# An antibody Fv against a bacterial HTH iclR-type domain

A proline in a surface loop, its ring met by both antibody chains, is the landmark of this site on a bacterial HTH iclR-type domain-containing protein. Around it lie a glycine-rich turn and several charged side chains.

Target sequence: MSGCGSKELSGEHKQVLEALAKQGGPCGNKDIVEATGLDKKVVTSKITALKKKGLVDSPVRCKYGITEDGQAALKS

Starting Fv: VH: EVQLVQSGAEVKKPGASVKVSCKASGYTFTDYTMHWVRQAPGQGLEWIGVIAPWNGRTTYRRKFQGRVTMTADTSTSTVYMELSSLRSEDTAVYYCARLDTTSLAFDYWGQGTLVTVSS VL: DVQVTQSPSSLSASVGDRVTITCRSSQSFKNHKRGNYLSWYLHKPGKAPQLLIYEVSNRASGVPDRFSGSGSGTDFTLTISSLQPEDFATYYCQQYLNNLFTFGQGTKVEIK

Predicted structure:
């Protein structure tokens, strides 16, 4: 059971986080689609989930960046 | 012309709360995050946190978590920062600042609001 | 956590001198595809901070060309090529990286 004190990423969540980490700054959905090759609806869904978990935040409207927690989640 | 106009100076006793306002004009309020930064006497600039006016989402520096609340009123293009359980070390000038969307630098600042906490 | 350290904490110089202020970050911009989001601000007593330099080396609108920025990775420099009386101020670097906004502790420049 992986809910208590740990966060496990699906493959697509991890792909989005890795793309954001390589950018180093805020990216729009189009940038993430291009970097991951994922479908636009999948990218939108994964960004929403990652924001809820605090792994992604939006420093600029409609653009997203990885957080320190998101960086930590990639290493686990 | 972008302007950020803050409310006036405040004198508070330890344990009280203060609420500082920052009224924005000259740009689309909901297109930019608004940040709060303070400077205590003899100290440097210290980032407090950010609010996204388009959805009200906030992020606060851990040091302030639990004592600070930021809100935005889109009908008046005004952000508010409330700091509670005031201590003498909270004496500072408090600034609101807009984050530019391209440079990710604070391109416009309010004039500052002095908050003095004294017994 | 990101730490940003400026050097020196203070300095005194004469009008016309070349002044160099350094800023060191605990986290590097290397290996990122987006720009280096390091900025410099001038802060005078009784006034709001003023943006001088953004993205390491770009001067903000209205900033005189005696101000320049350089650096990469973890090490950054603000240079004032010929100090003027109005340059008496405290200077701050600020790094944005991965949703963290971190100011250096400041460098006070006093004119002799």
């Amino acid at each position: 059971m992986s809910g208590c004190g740990s966060k496990e990423l699906s493959g697509e969540h991890k792909q989005v986080l890795e793309a954001l980490a390589k950018q180093g700054g805020p990216c729009g959905n189009k940038d993430i689609v291009e970097a991951t090759g994922l479908d636009k609806k999948v990218v939108t869904s994964k960004i929403t989930a990652l924001k809820k978990k605090g792994l992604v935040d939006s420093p600029v409207r409609c653009k997203y960046g990885i957080t320190e927690d998101g960086q930590a989640a990639l290493k686990s | 012309e972008v302007q950020l106009v803050q409310s006036g100076a405040e004198v508070k006793k330890p344990g009280a709360s203060v609420k500082v306002s920052c009224k924005a004009s000259g740009y689309t309020f909901t297109d930019y995050t608004m940040h709060w930064v303070r400077q205590a006497p003899g100290q440097g600039l210290e980032w407090i946190g950010v609010i996204a006016p388009w959805n009200g989402r906030t992020t606060y520096r851990r040091k302030f978590q639990g004592r600070v609340t930021m809100t935005a009123d889109t009908s008046t293009s005004t952000v508010y920062m409330e700091l509670s359980s005031l201590r003498s070390e909270d004496t500072a000038v408090y600034y609101c600042a807009r984050l530019d969307t391209t440079s990710l630098a604070f391109d416009y600042w309010g004039q500052g609001t002095l908050v003095t906490v004294s017994s | 956590d990101v730490q940003v350290t400026q050097s020196p904490s203070s300095l005194s110089a004469s009008v016309g001198d070349r002044v160099t202020i350094t800023c060191r970050s605990s986290q590097s911009f290397k290996n990122h595809k987006r720009g280096n989001y390091l900025s410099w601000y001038l802060h005078k007593p009784g006034k709001a901070p003023q943006l001088l330099i953004y993205e390491v080396s770009n001067r903000a609108s209205g900033v005189p060309d005696r101000f320049s920025g350089s650096g990469s990775g973890t090490d950054f420099t603000l240079t004032i090529s010929s100090l003027q009386p109005e340059d008496f101020a405290t200077y701050y670097c600020q790094q944005y990286l991965n949703n963290l906004f971190t100011f250096g502790q400041g460098t006070k420049v006093e004119i002799k």

Every structure here, and every gain, loss or tie, is computed rather than measured. HC and LC mark the antibody's heavy and light chain residues, numbered sequentially along each chain.

The proline is target Pro59, which initially touches HC Thr33 and LC Asn99. Next to it, target Val60 and Arg61 lie against HC Trp54, while CDR-L1 follows the target from Ala21 into the turn at Gly24 and Gly25. Each variant is made from the working design, the best so far, and compared with it.

## LC Asn31Asp and LC Asn99Ile

With LC Asn31Asp and LC Asn99Ile together, predicted affinity increases. In CDR-L3, the asparagine touches target Pro59 and hydrogen-bonds to the backbone of target Gly65 and Ile66. Isoleucine gives up those bonds but rests against all these residues and target Asp57. LC position 31 only grazes target Lys22 in either form.

Elsewhere, HC Thr59 reaches target Thr67 and HC Arg62 engages target Glu68, while HC Asp31 loses its salt bridge to target Arg61. Broader nonpolar packing is a plausible cause, though neither mutation is tested alone. Both enter the working design.

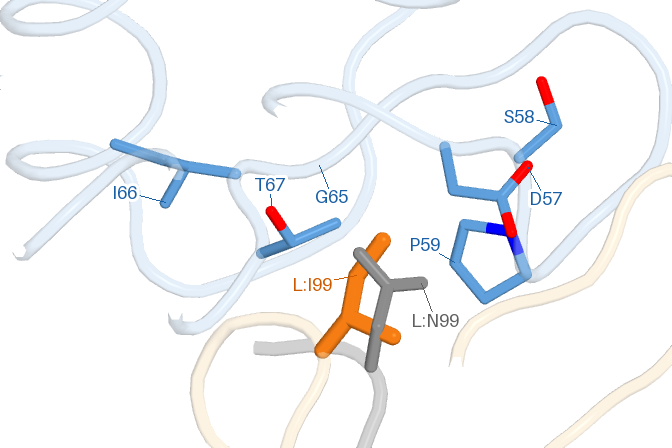
LC Asn99Ile, with the old side chain in gray, the new in orange and target residues, including Asp57, Pro59, Gly65 and Ile66, in blue. Only one of the repeated predictions is pictured each time, with dashes for its possible hydrogen bonds; some don't hold up in repeat predictions, and the text doesn't count them.

## HC Thr30Leu and LC Tyr96Arg

The variant carrying HC Thr30Leu and LC Tyr96Arg is far inferior by the score. Beforehand, the backbone of HC Thr30 hydrogen-bonds to target Arg61, and LC Tyr96 lies against target Pro26. Afterwards the complex cannot be modelled reliably, so there are no new contacts to interpret. Aromatic rings generally suit proline, and a charge in that place may be costly, but either mutation could be responsible. Neither is kept.

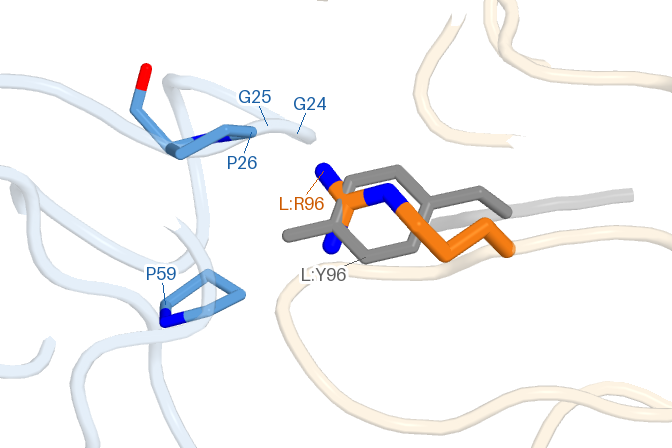
LC Tyr96Arg with target Gly24, Gly25, Pro26 and Pro59.

## HC Asn55Asp

HC Asn55Asp increases predicted affinity. This CDR-H2 asparagine hardly reaches target Lys51, whereas aspartate forms a salt bridge with it. The side chains are nearly the same size, so the gain most likely comes from placing a negative charge beside the lysine. The working design takes up the mutation.

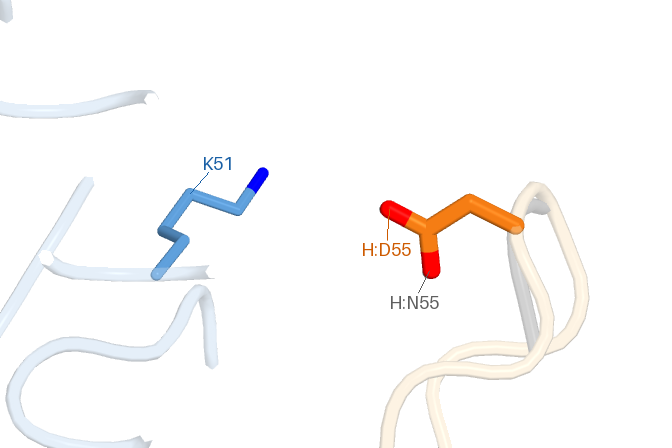
HC Asn55Asp beside target Lys51.

## LC Asn98Tyr

Predicted affinity is essentially unchanged by LC Asn98Tyr. The asparagine hydrogen-bonds to the backbone of target Ala21, shares a main-chain bond with target Gly24 and touches target Ile66. Tyrosine keeps that last contact but otherwise lies along target Thr67, Glu68 and Gln71.

HC Arg57 gains a salt bridge to target Asp57, and LC Asp1 a backbone bond to target Glu68, while HC Thr59 and HC Arg62 release target Thr67 and Glu68, respectively. The exchanges seem to cancel, and asparagine stays.

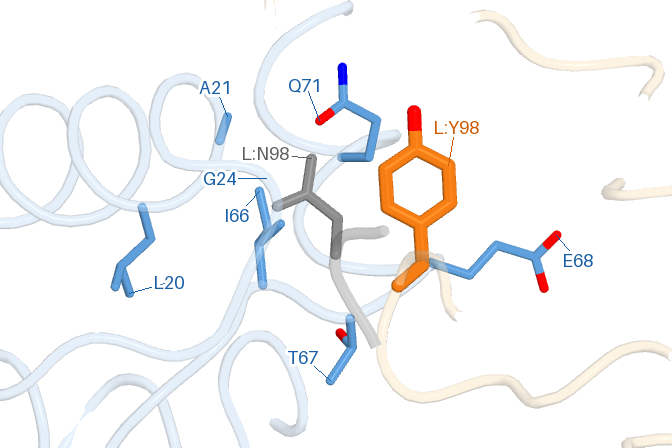
LC Asn98Tyr among target Ala21, Gly24, Ile66, Thr67, Glu68 and Gln71.

## LC His32Pro

The LC His32Pro variant is about level with the working design by the score. Histidine bonds to the backbone of target Ala21 and lies along target Lys22 to Gly24; proline makes no lasting contact. Neighbouring LC Lys33 and LC Arg34 lose their main-chain bonds to the target as well.

In return, LC Tyr37 settles against target Gly25 and Pro26, and LC Tyr96 reaches target Gly25. This alternative seating on the turn may offset the losses. Histidine is retained.

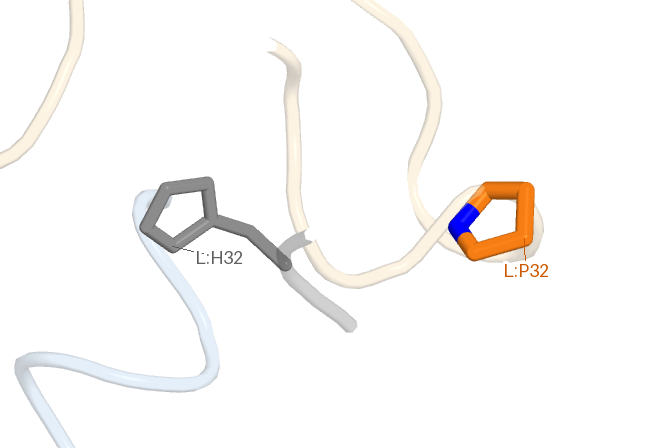
LC His32Pro, with the old binder superposed on the new pose and no target residue near enough to draw.

## HC Thr59Ala and LC Asn98Gln

Combining HC Thr59Ala with LC Asn98Gln decreases predicted affinity sharply. The threonine hydrogen-bonds to target Asp57 and touches target Thr67, while alanine merely brushes the aspartate. The longer glutamine leaves target Ala21, Gly24 and Ile66 for target Glu68 and Gln71. HC Arg62 also moves its salt bridge from target Asp69 to Glu68, losing its backbone bond and packing there.

Giving up hydrogen bonds on both chains at once may explain the size of the drop, but the cost cannot be apportioned. The pair is discarded.

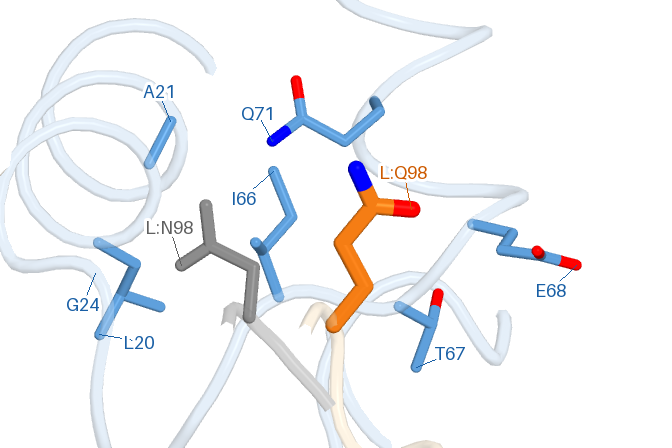
LC Asn98Gln with target Ala21, Gly24, Ile66, Glu68 and Gln71.

## HC Trp54Asn

HC Trp54Asn is inferior by the score. The indole covers target Val60 and Arg61, whereas the small amide finds no stable partner. The salt bridge from HC Asp55 to target Lys51 also goes, although HC Arg57 gains bonds to target Asp57 and the backbone of target Ser58. Valine and the long stem of arginine probably favor a broad nonpolar face, and the working design keeps its tryptophan.

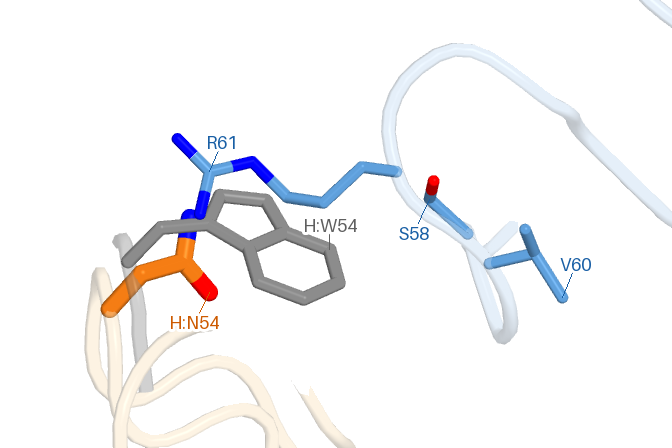
HC Trp54Asn near target Ser58, Val60 and Arg61.

## HC Thr59Tyr

With HC Thr59Tyr, predicted affinity decreases. Tyrosine still touches target Thr67 but loses threonine's hydrogen bond and packing with target Asp57. The bonds from HC Arg62 to target Glu68 and from LC Asn98 to target Ala21 disappear too. Tyrosine presumably holds its hydroxyl too far out to serve the aspartate, and its bulk may unsettle nearby contacts. Threonine remains.

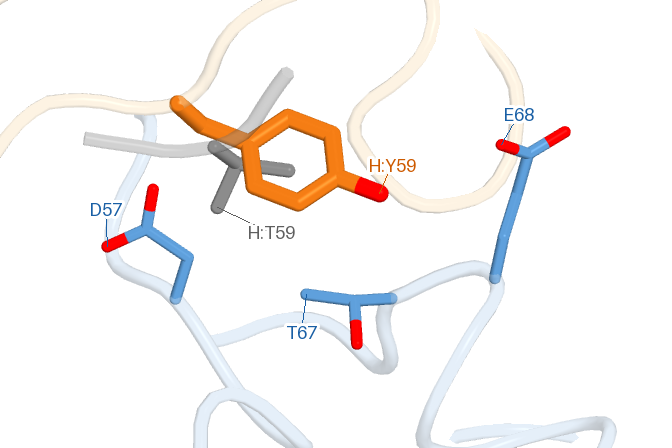
HC Thr59Tyr with target Asp57, Thr67 and Glu68.

## HC Thr59Ala and LC Tyr37Phe

Pairing HC Thr59Ala with LC Tyr37Phe gives a variant that is inferior by the score. Here alanine stays against target Asp57 and bonds to it through the main chain, but the side-chain bond and the contact with target Thr67 are gone. LC Tyr37 only skims target Gly25 and Pro26, and phenylalanine skims just the glycine. LC Arg34 also loses a hydrogen bond to target Gln23.

The result fits a role for the threonine hydroxyl, although the LC mutation may contribute. Neither is carried forward.

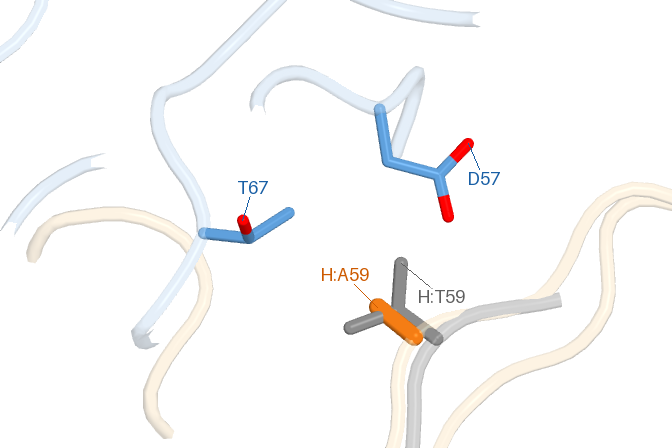
HC Thr59Ala beside target Asp57 and Thr67.

## LC Lys33Leu

LC Lys33Leu leaves predicted affinity about where it is. Both residues share a main-chain hydrogen bond with target Lys22 and touch target Gln23, and leucine adds some packing against that lysine. The positive charge at this LC position appears dispensable, as one might expect when the bond comes from the backbone. The working design does not change.

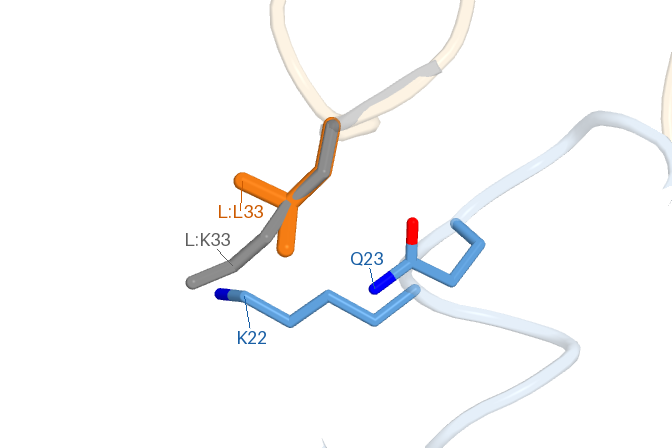
LC Lys33Leu alongside target Lys22 and Gln23.

## HC Arg57His and LC Lys33Phe

The variant with HC Arg57His and LC Lys33Phe is superior by the score. Arginine bonds to the backbone of target Lys51 but brings its positive charge close to the lysine's own. Histidine, usually neutral, keeps that bond and the packing, and also touches and hydrogen-bonds to target Asp57. Phenylalanine makes the same contacts with target Lys22 and Gln23 as leucine does.

Since leucine makes little difference, relief of repulsion and the new histidine bond are an attractive explanation, but the aromatic ring could also help. Both mutations join the working design.

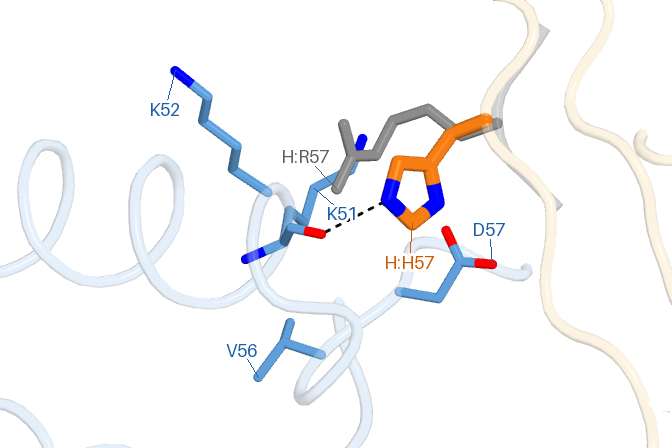
HC Arg57His with target Lys51, Lys52, Val56 and Asp57.

## LC Asp31Glu and LC Tyr96Thr

When LC Asp31Glu accompanies LC Tyr96Thr, predicted affinity decreases. Either acid sits at the fringe of target Lys22. Threonine, however, loses tyrosine's contact with target Pro26 and scarcely reaches target Gly24. LC Asn98 drops its bond to target Ala21, while LC Ile99 gains a main-chain bond with target Ile66. Removing the ring from the proline seems the likelier cause, though it is not isolated. Both mutations are set aside.

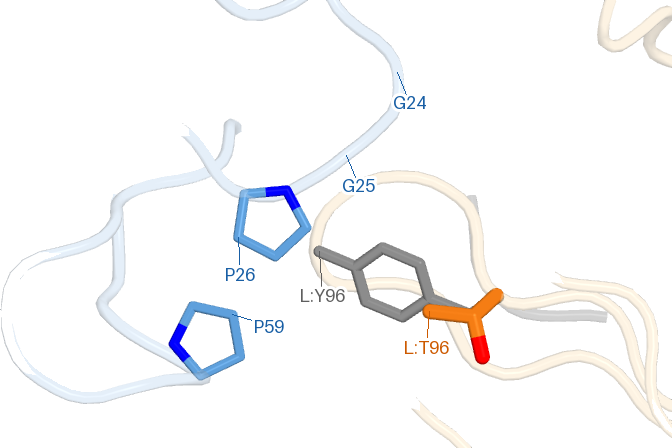
LC Tyr96Thr near target Gly24, Gly25, Pro26 and Pro59.

## HC Thr33Tyr and HC Trp54His

Together, HC Thr33Tyr and HC Trp54His are markedly inferior by the score. Threonine both touches target Pro59 and bonds to its backbone. Tyrosine bonds to target Ser58 instead and spreads over target Pro59 to Arg61, while histidine keeps only the Arg61 part of tryptophan's footprint on the target.

Although LC Tyr96 now reaches target Pro59, HC Asp55 and HC His57 lose their bonds to target Lys51, and the latter its packing with target Asp57. The altered side-chain sizes may displace CDR-H2. The working design is left as it is.

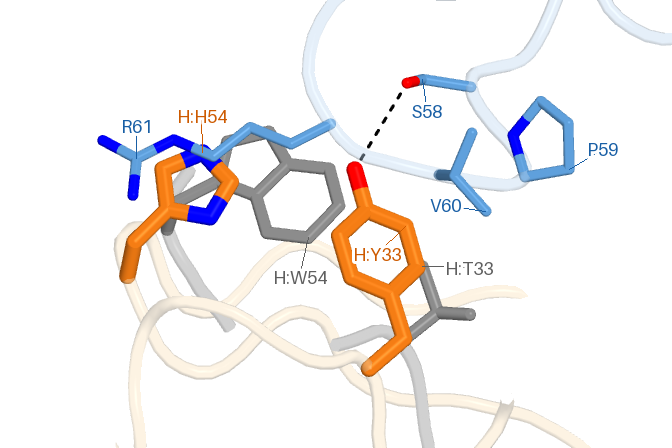
HC Thr33Tyr and HC Trp54His with target Ser58, Pro59, Val60 and Arg61.

## HC Thr58Ala and LC Arg34Glu

After HC Thr58Ala and LC Arg34Glu, predicted affinity holds roughly steady. HC position 58 has only glancing contact with target Asp57 either way. The arginine, by contrast, bonds to target Gln23, touches target Gly25 and Cys27 and forms a salt bridge with target Asp31, and glutamate sustains none of this. LC His32 also leaves target Lys22, while LC Tyr96 gains target Gly25. The contacts do not explain why so much loss costs so little. The pair is not adopted.

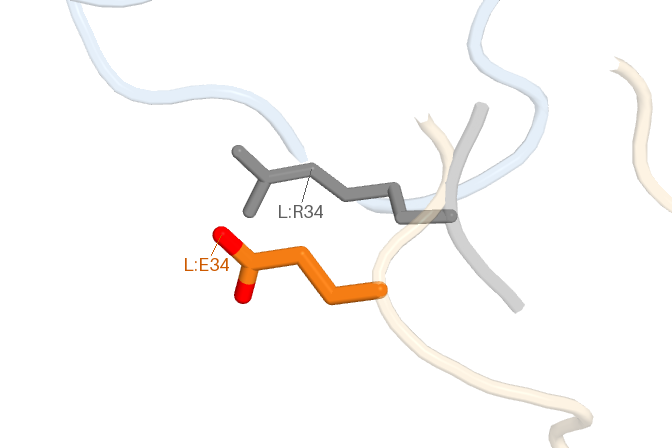
LC Arg34Glu, with the old binder overlaid on the new pose and no target residue within drawing range.

## HC Trp54Glu

HC Trp54Glu decreases predicted affinity. Glutamate exchanges the indole's packing against target Val60 and Arg61 for a salt bridge to that arginine, and HC Asp31 gains one too. As with asparagine, the broad nonpolar surface is missing, and charge pairing at a probably solvent-exposed site seems unable to replace it. Tryptophan stays.

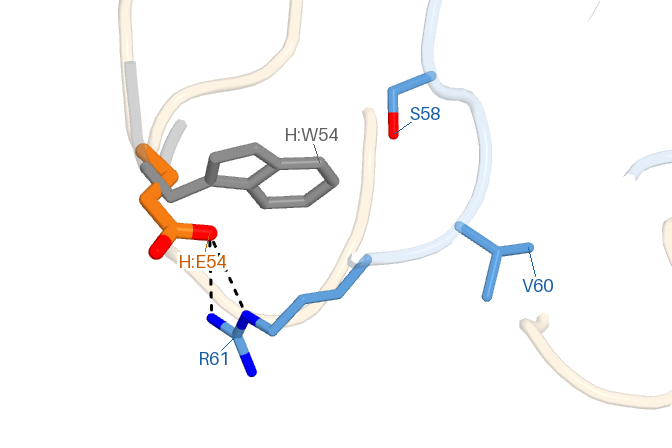
HC Trp54Glu beside target Ser58, Val60 and Arg61.

## The Fv with HC Asn55Asp, HC Arg57His, LC Asn31Asp, LC Lys33Phe and LC Asn99Ile

The best design overall carries these five mutations. It is far superior to the start by the score, and its interface is predicted with confidence.

Final Fv: VH: EVQLVQSGAEVKKPGASVKVSCKASGYTFTDYTMHWVRQAPGQGLEWIGVIAPWDGHTTYRRKFQGRVTMTADTSTSTVYMELSSLRSEDTAVYYCARLDTTSLAFDYWGQGTLVTVSS VL: DVQVTQSPSSLSASVGDRVTITCRSSQSFKDHFRGNYLSWYLHKPGKAPQLLIYEVSNRASGVPDRFSGSGSGTDFTLTISSLQPEDFATYYCQQYLNILFTFGQGTKVEIK

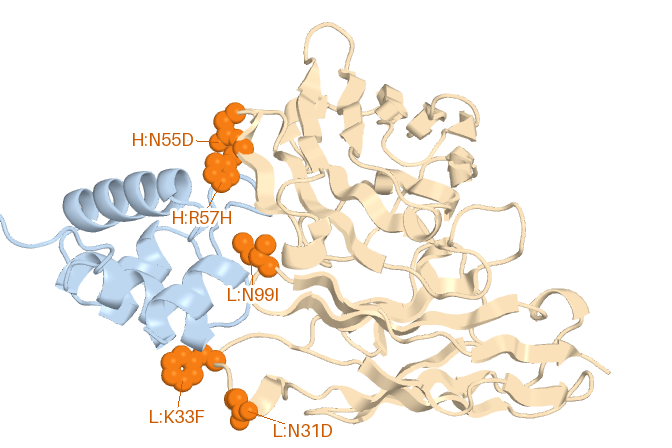
The whole final complex, with the target in pale blue, the binder in pale orange and the side chains that differ from the start as orange spheres.

## What this target wants from a binder

The predictions favor close packing around target Pro59 to Arg61. The clearest preference is for tryptophan at HC 54. Paired mutations also point, less firmly, to a small hydrogen-bonding threonine at HC 33, a nonpolar isoleucine at LC 99 and an aromatic ring at LC 96 against target Pro26.

At target Lys51 and Asp57, they favor well-placed polar groups in CDR-H2: aspartate at HC 55, threonine's short hydroxyl at HC 59 and probably histidine rather than arginine at HC 57. LC 32 to 34 are more forgiving than their contacts suggest, and LC 98 accepts tyrosine as readily as asparagine.

For predicted affinity, the things to avoid are trading the aromatic rings at HC 54 and LC 96 for small or charged groups, putting bulky side chains in place of HC Thr33 or HC Thr59, removing the latter's hydroxyl and, more tentatively, leaving a positive charge beside target Lys51.